# Designing a minibinder against an SLH domain

A tyrosine stands out from one helix of this target, offering a binder both an aromatic face to lie against and a hydroxyl to hydrogen-bond with. It belongs to an SLH domain-containing protein from a Chloroflexota bacterium.

The target sequence: MVNGTDITHYSPAGTSTRAQFAKVVVLGFGESLYTPPGGQDFTDVPPSYWAYVYIETGYHNGILSGFDAAGCTAHGATYPCYLPNLAITRGQLTKLVVNAGGYPPYTPTGGIQDFTDVPNTYVFYVSIETAYHAGIINGYPDRTFRPNNNIRRDEMAQIVYEGIIHRP

The starting design, 82 residues long: MKREFDVNFLRKGNDFLVILIDEKTQEVFLFLFKREGKKVYVIMEAGEFKSEEDREELRDVAFEVLKRLAKELYGLEVEVVR

Predicted complex (target, then binder):
């Protein structure tokens, strides 16, 4: 029986934060939750933060990482930082899904690139090529992936679904 | 108290993914459904369920989202199987 007055908002063009995606991926891929005995790994993710357990779980399991010192400074944060309230990009989400799903890393022979905007020097090159090889992503018809775009909620649902379904 | 959820929804063939994110608490719940004919079955549940009662209540919310959005977006009438 559905309780009373619950309200559901469908906004497929909306964005979501890095913290929300940490929860979605940790829960969706069935990661066992972990709380570090020594406390907090990111200056901006204290134990009282609503996604603390999920961010620490993802970090402990090698699924997610914070920004480098320059990235933290550029956002007015103190290293080591996670920046949990930033909107997540397509590249960042792809890395999370590939790591959480346990996909073996794949790079094309000779460092070739399947997407015109993802060269072999790009920080998420391996994650994106791995996801493409595994069938999780296909990119856009113009052969771009657009890894720096903020992910839409409908795109997130698709990458998460494909990541779960194609797991090795 | 009434709960408000942001919804992420996907249809892929006969599969449906519903993700509920509580707007106030940021609690996350995921439901993967499979359609066989008119009937829809839950094939995966994950989330921050506090009890079996809470799980059942959130499953019912996800079923209502699925019925509404399947009809509104794809013209599909579905029967949920509990």
């Amino acid at each position: 029986m559905v309780n009373g007055t619950d309200i559901t908002h469908y906004s497929p063009a909306g964005t979501s934060t890095r913290a929300q995606f940490a929860k979605v991926v940790v829960l969706g891929f069935g990661e066992s939750l972990y709380t570090p005995p020594g406390g907090q790994d990111f200056t901006d993710v204290p134990p009282s933060y609503w996604a603390y357990v999920y961010i620490e779980t993802g970090y402990h399991n090698g699924i997610l990482s914070g920004f480098d010192a320059a990235g933290c400074t550029a956002h007015g944060a103190t290293y080591p930082c996670y920046l949990p309230n930033l909107a997540i990009t397509r590249g960042q989400l792809t890395k999370l899904v590939v790591n959480a799903g346990g996909y073996p890393p794949y790079t094309p022979t000779g460092g070739i690139q399947d997407f015109t905007d993802v060269p072999n020097t790009y920080v998420f090159y391996v994650s994106i090529e791995t996801a493409y090889h595994a069938g999780i992503i296909n990119g856009y018809p113009d052969r771009t992936f657009r890894p720096n775009n903020n992910i839409r909620r409908d795109e997130m649902a698709q990458i998460v679904y494909e990541g779960i379904i194609h797991r090795p | 108290m009434k709960r408000e959820f942001d919804v992420n929804f996907l249809r892929k063939g006969n599969d449906f993914l519903v993700i509920l994110i509580d707007e106030k608490t940021q609690e996350v719940f995921l439901f993967l459904f499979k359609r066989e004919g008119k009937k829809v079955y839950v094939i995966m549940e994950a989330g921050e369920f506090k009890s079996e009662e809470d799980r059942e209540e959130l499953r019912d919310v996800a079923f209502e989202v699925l019925k509404r959005l399947a009809k509104e977006l794809y013209g599909l009438e579905v029967e949920v199987v509990r």

Every structure and outcome we will look at came from computation rather than experiment.

The binder's first strand paired with the target's I7 to H9, while its sheet covered two target helices, one carrying K23 and the other our tyrosine, Y161. Each mutant was built on the best design so far, the baseline, and compared with it. Mutations always refer to the binder.

## The paired strand and the sheet

The mutant F5Q/Q26Y was predicted to bind worse. Glutamine at 5 kept the backbone pairing, but tyrosine at 26 gave up the hydrogen bond to the target's Q20. That loss may have mattered, though the two mutations were not separated.

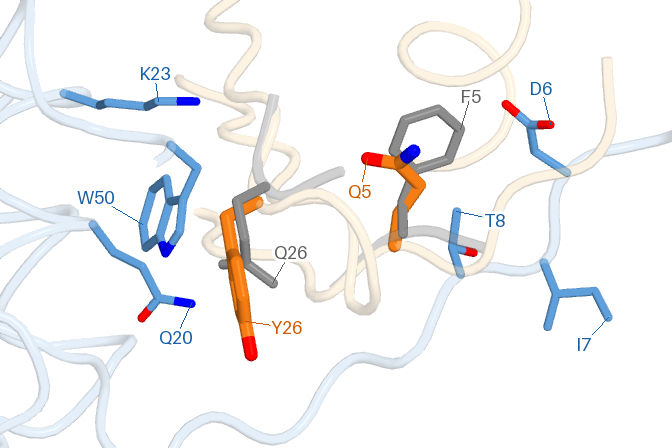
F5Q/Q26Y near target I7, T8, Q20, K23 and W50, with old side chains gray, new ones orange and target residues blue. Only one of the repeated predictions is pictured each time, with dashes for its possible hydrogen bonds; the text counts only contacts that most of the models share.

With L17I, on the second strand, predicted binding was weaker. Isoleucine touched the target's A157 and Y161 just as leucine had, so the contacts do not explain it. Branching next to the backbone may have fitted less comfortably.

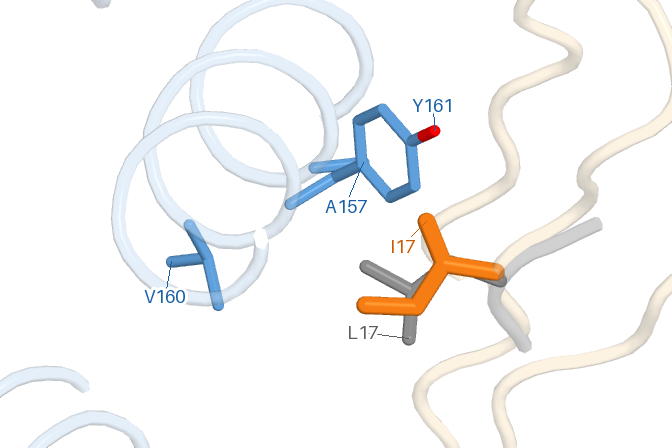
L17I beside target A157, V160 and Y161.

Q26N/R68K left predicted binding about the same. The shorter amide at 26 still reached the target's Q20. Lysine on the binder's helix lost arginine's hydrogen bonds to the target's T8, which suggests they were dispensable.

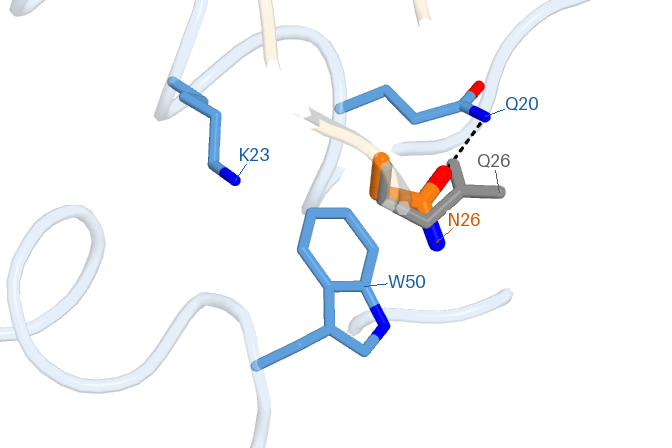
Q26N with target Q20, K23 and W50.

## The binder's helix

E57K was expected to have little effect on affinity. The charge was reversed, but neither side chain made steady contact with the target.

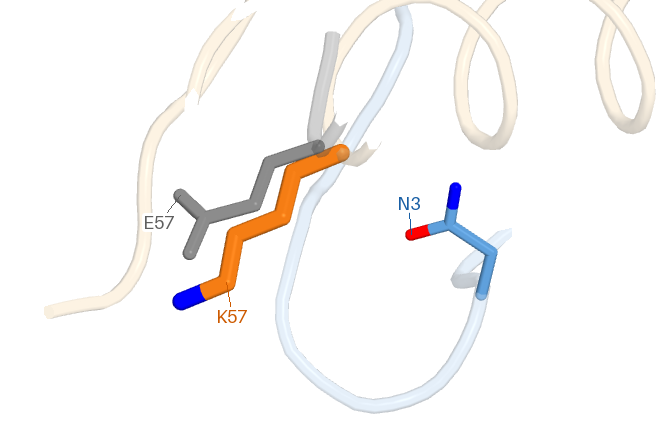
E57K and target N3.

D60E also made no appreciable difference in silico. It lengthened an acidic side chain that had no lasting partner on the target before or after.

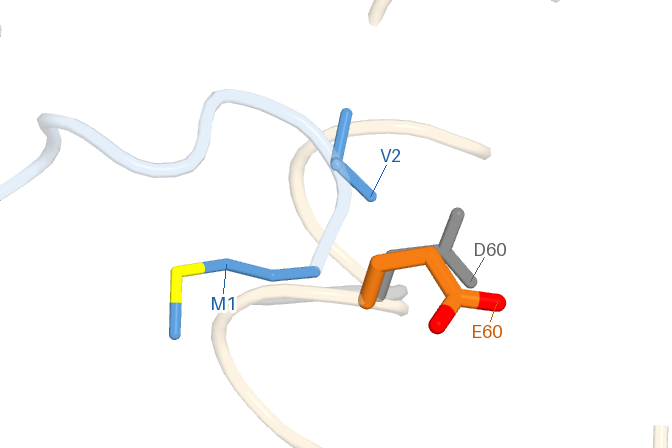
D60E with target M1 and V2.

## Along the first two strands

K12L was predicted to bind far more weakly. Leucine still lay against the target's Y161, but could not replace lysine's salt bridge to E162 next door. The position apparently needed the positive charge as well as a hydrocarbon chain.

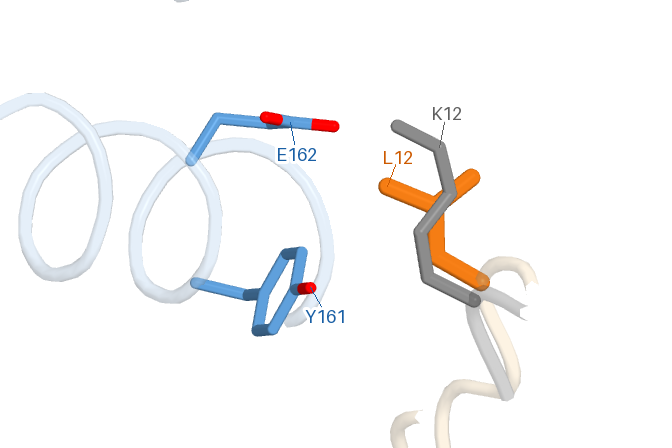
K12L next to target Y161 and E162.

For F5H, predicted binding was essentially unchanged. Histidine lost the packing against the target's T8 but kept the backbone bonds to I7 and H9, which do not require a particular side chain. Elsewhere, the binder's L17 picked up the target's V160.

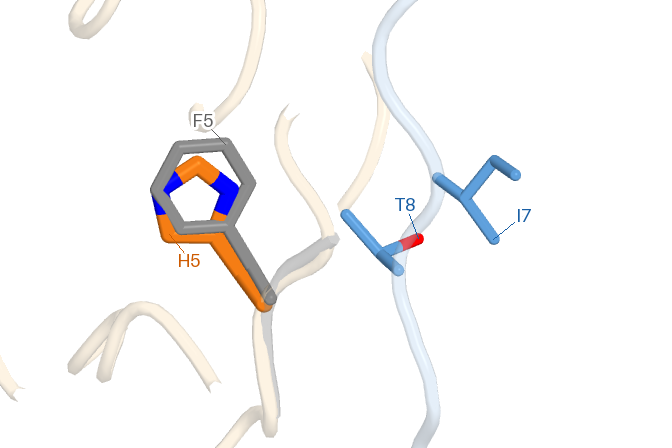
F5H alongside target I7 and T8.

K2N/L17F outperformed the baseline in silico. In the opening loop, asparagine traded packing on the target's I7 for hydrogen bonds to T5. Phenylalanine at 17 kept the target's A157 and Y161 and extended to V160 and I164, plausibly covering a hydrophobic patch that leucine and isoleucine underfilled. Either mutation could have been responsible, and both went forward.

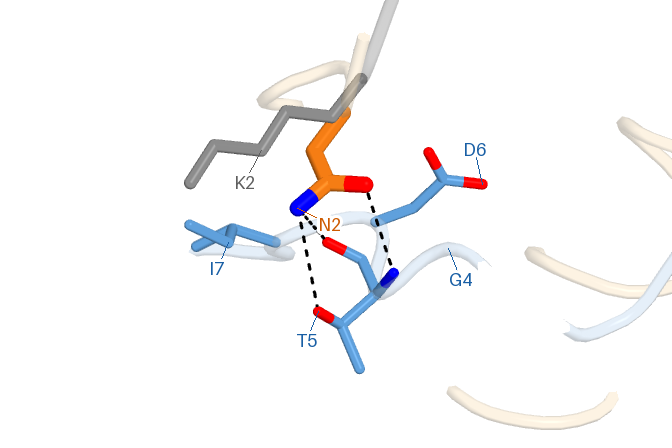
K2N among target G4, T5, D6 and I7.

## The loops and flanks

E23K/L73Y was predicted to bind about as well as this new baseline. The binder's residue 23 rested on the target's H9, and tyrosine at 73 lay on the target's Y10 as leucine had. The binder's E4 gained a hydrogen bond to H9, while its N2 and F17 each gave up some contact.

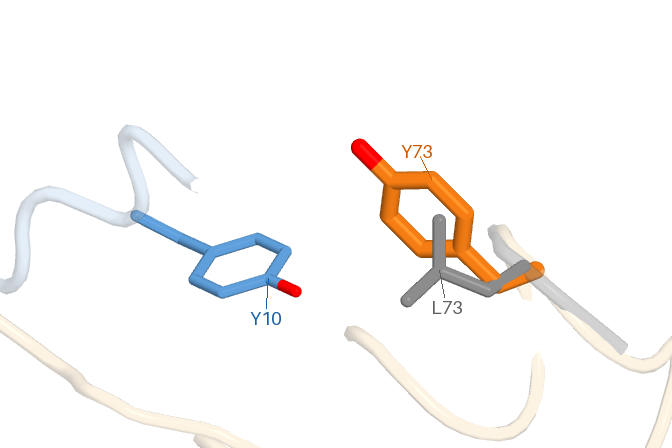
L73Y against target Y10.

Q26K/L30R underperformed badly in silico, and the complex could no longer be modelled with confidence. On the third strand, Q26 had bonded to the target's Q20 and K23, and L30 had sat against G28. Glycine lets a partner come very close, so a long, charged arginine may have been hard to accommodate. Lysine at 26 might equally have been repelled by the target's K23.

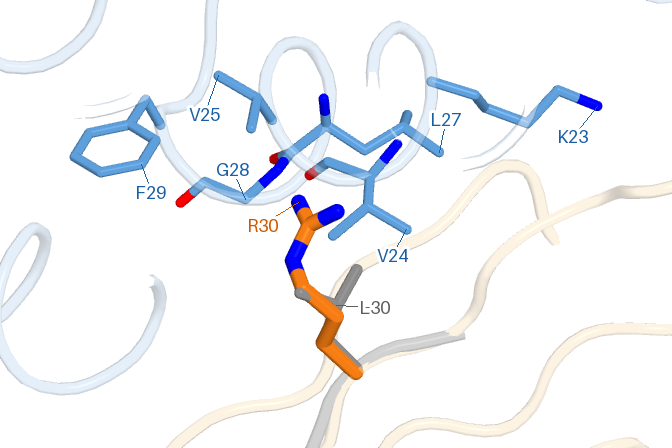
L30R, laid onto the earlier design's pose, near target V24, L27 and G28.

With E4R, expected affinity held roughly steady. Arginine exchanged packing on the target's I7 and H9 for a hydrogen bond to its D6 backbone. The binder's N2 and R3 lost contacts as its V61 gained one, so the changes may have cancelled.

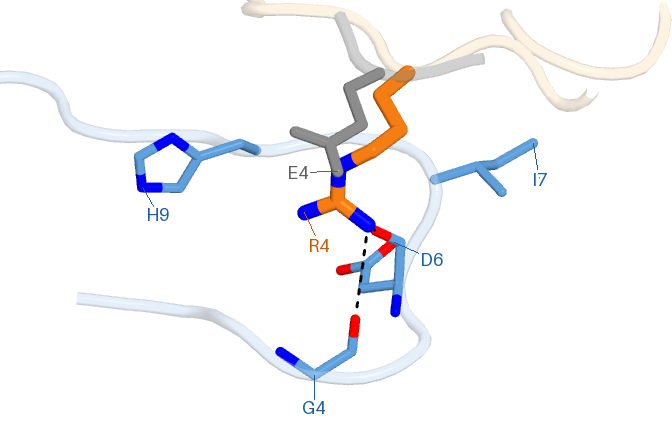
E4R near target G4, D6, I7 and H9.

F17T/E48W was expected to reduce affinity sharply, and it yielded no reliable placement on the target. Threonine was probably too small and polar for the patch around the target's Y161. Tryptophan removed a loop carboxylate that had paired with the target's K23 and Y54. We cannot say which cost more.

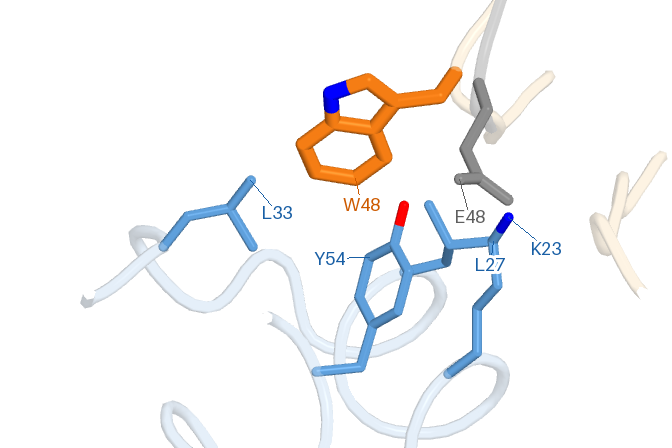
E48W with target K23, L27, L33 and Y54.

## The first strand and its neighbours

L10V changed predicted binding very little. The smaller valine still met the target's A157, Q158 and Y161, although the binder's F17 slipped off A157.

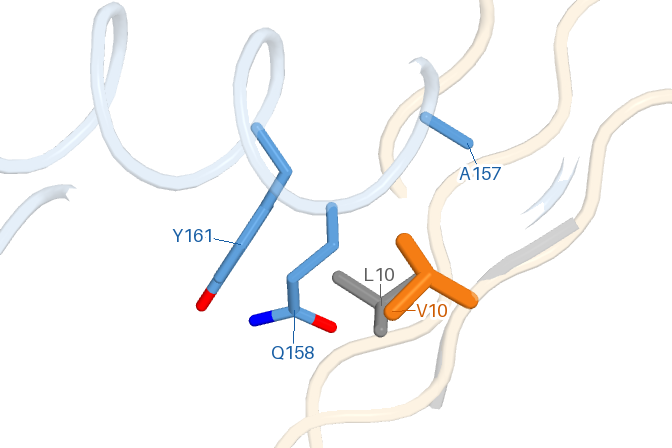
L10V facing target A157, Q158 and Y161.

L10H was predicted to bind more tightly. Histidine touched those same three target residues, and the binder's K12 now packed against E162 in addition to forming its salt bridge. A polar ring may suit a spot between a glutamine and a tyrosine better than leucine or valine does, though the contacts say little. This became the baseline.

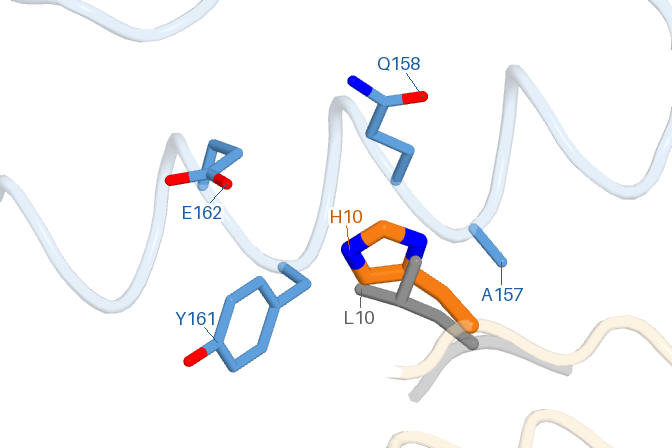
L10H with target A157, Q158, Y161 and E162.

E4D/D6A performed on a par with it in silico. Aspartate at 4 hydrogen-bonded to the target's H9, while alanine at 6 lost the salt bridge to the target's R153 and only grazed it. Either that bridge was worth little or the new bond compensated.

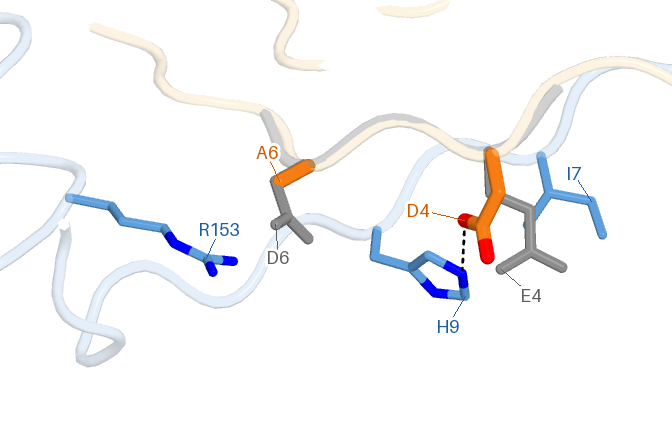
E4D/D6A near target I7, H9 and R153.

N8F/E48D was expected to enhance affinity. Asparagine at 8 had touched the target's R153 and M156; phenylalanine reached S16 and F21 as well, and the binder's I19 also settled on F21. Aspartate at 48 shed glutamate's packing but kept the salt bridge to the target's K23 and the hydrogen bond to Y54. Burying an aromatic ring is the tempting explanation, but it was never tested alone. Both mutations joined the baseline.

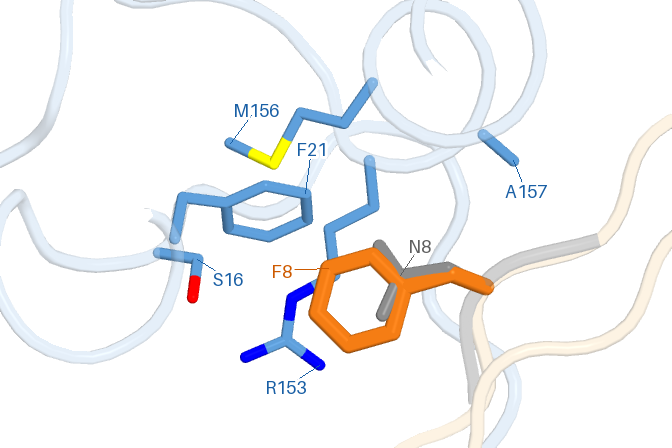
N8F among target S16, F21, R153, M156 and A157.

## The second and third strands

Predicted binding barely moved with D15E/Q26N. Each mutation altered the length of a side chain while keeping its chemistry, and the hydrogen bonds to the target's Y161 and Q20 survived. The binder's E23 also bonded to the target's H9.

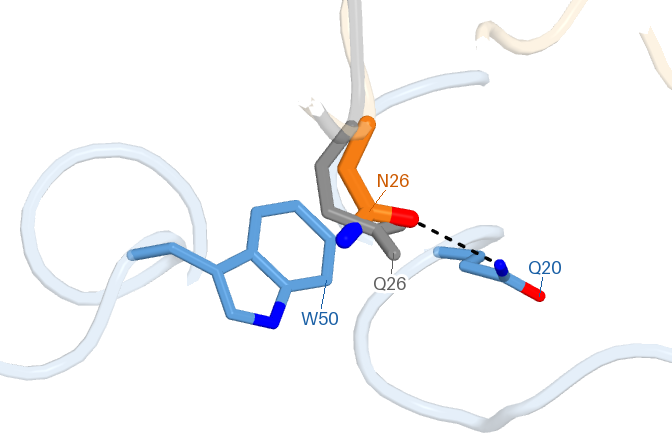
Q26N beside target Q20 and W50.

For I19N/I21E, predicted binding was much weaker. Asparagine at 19 lost the target's F21 and only brushed V24. Glutamate at 21, where isoleucine had made only glancing contact, gained a hydrogen bond to the target's Q20, but the binder's F8, F17 and L30 all lost packing. Together, the two polar groups seem to have loosened the hydrophobic centre of the interface.

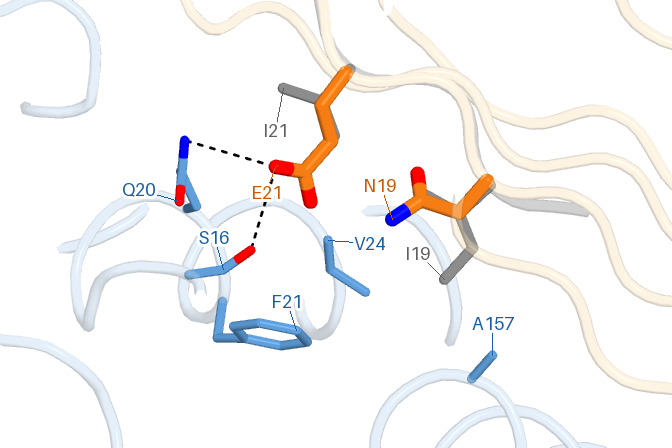
I19N/I21E with target S16, Q20, F21, V24 and A157.

## The whole interface

The best design carried K2N/N8F/L10H/L17F/E48D. It was predicted to bind far better than the starting design, with a confidently modelled interface.

Its sequence: MNREFDVFFHRKGNDFFVILIDEKTQEVFLFLFKREGKKVYVIMEAGDFKSEEDREELRDVAFEVLKRLAKELYGLEVEVVR

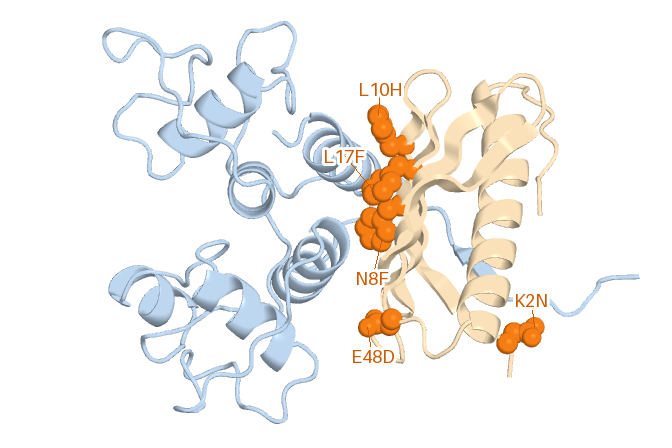
The final complex, with the target pale blue, the binder pale orange and side chains that differ from the start as orange spheres.

So what does this target want? The predictions favor a strand paired with its I7 to H9, beside a sheet with a hydrophobic centre. That meant phenylalanine at binder position 8, against the target's F21 and M156, and at 17, against A157, V160, Y161 and I164, with isoleucines at 19 and 21. Both phenylalanines arrived with a second mutation, so their individual worth remains an inference.

Around that centre, the predictions favor matched polar groups. The clearest cases were binder histidine 10 beside the target's Q158 and Y161, and lysine 12 for its E162. The best design also offered an acid at 15 for Y161, an amide at 26 for Q20, an acid at 48 for K23 and Y54, and asparagine at 2 for T5.

They argue against leucine at 12 and isoleucine at 17. Less certainly, since these came in pairs, they warn against polar residues at 17, 19 and 21, tyrosine or lysine at 26, arginine at 30 and tryptophan at 48. Binder positions 4, 57 and 60 tolerated the mutations tried, with no predicted gain.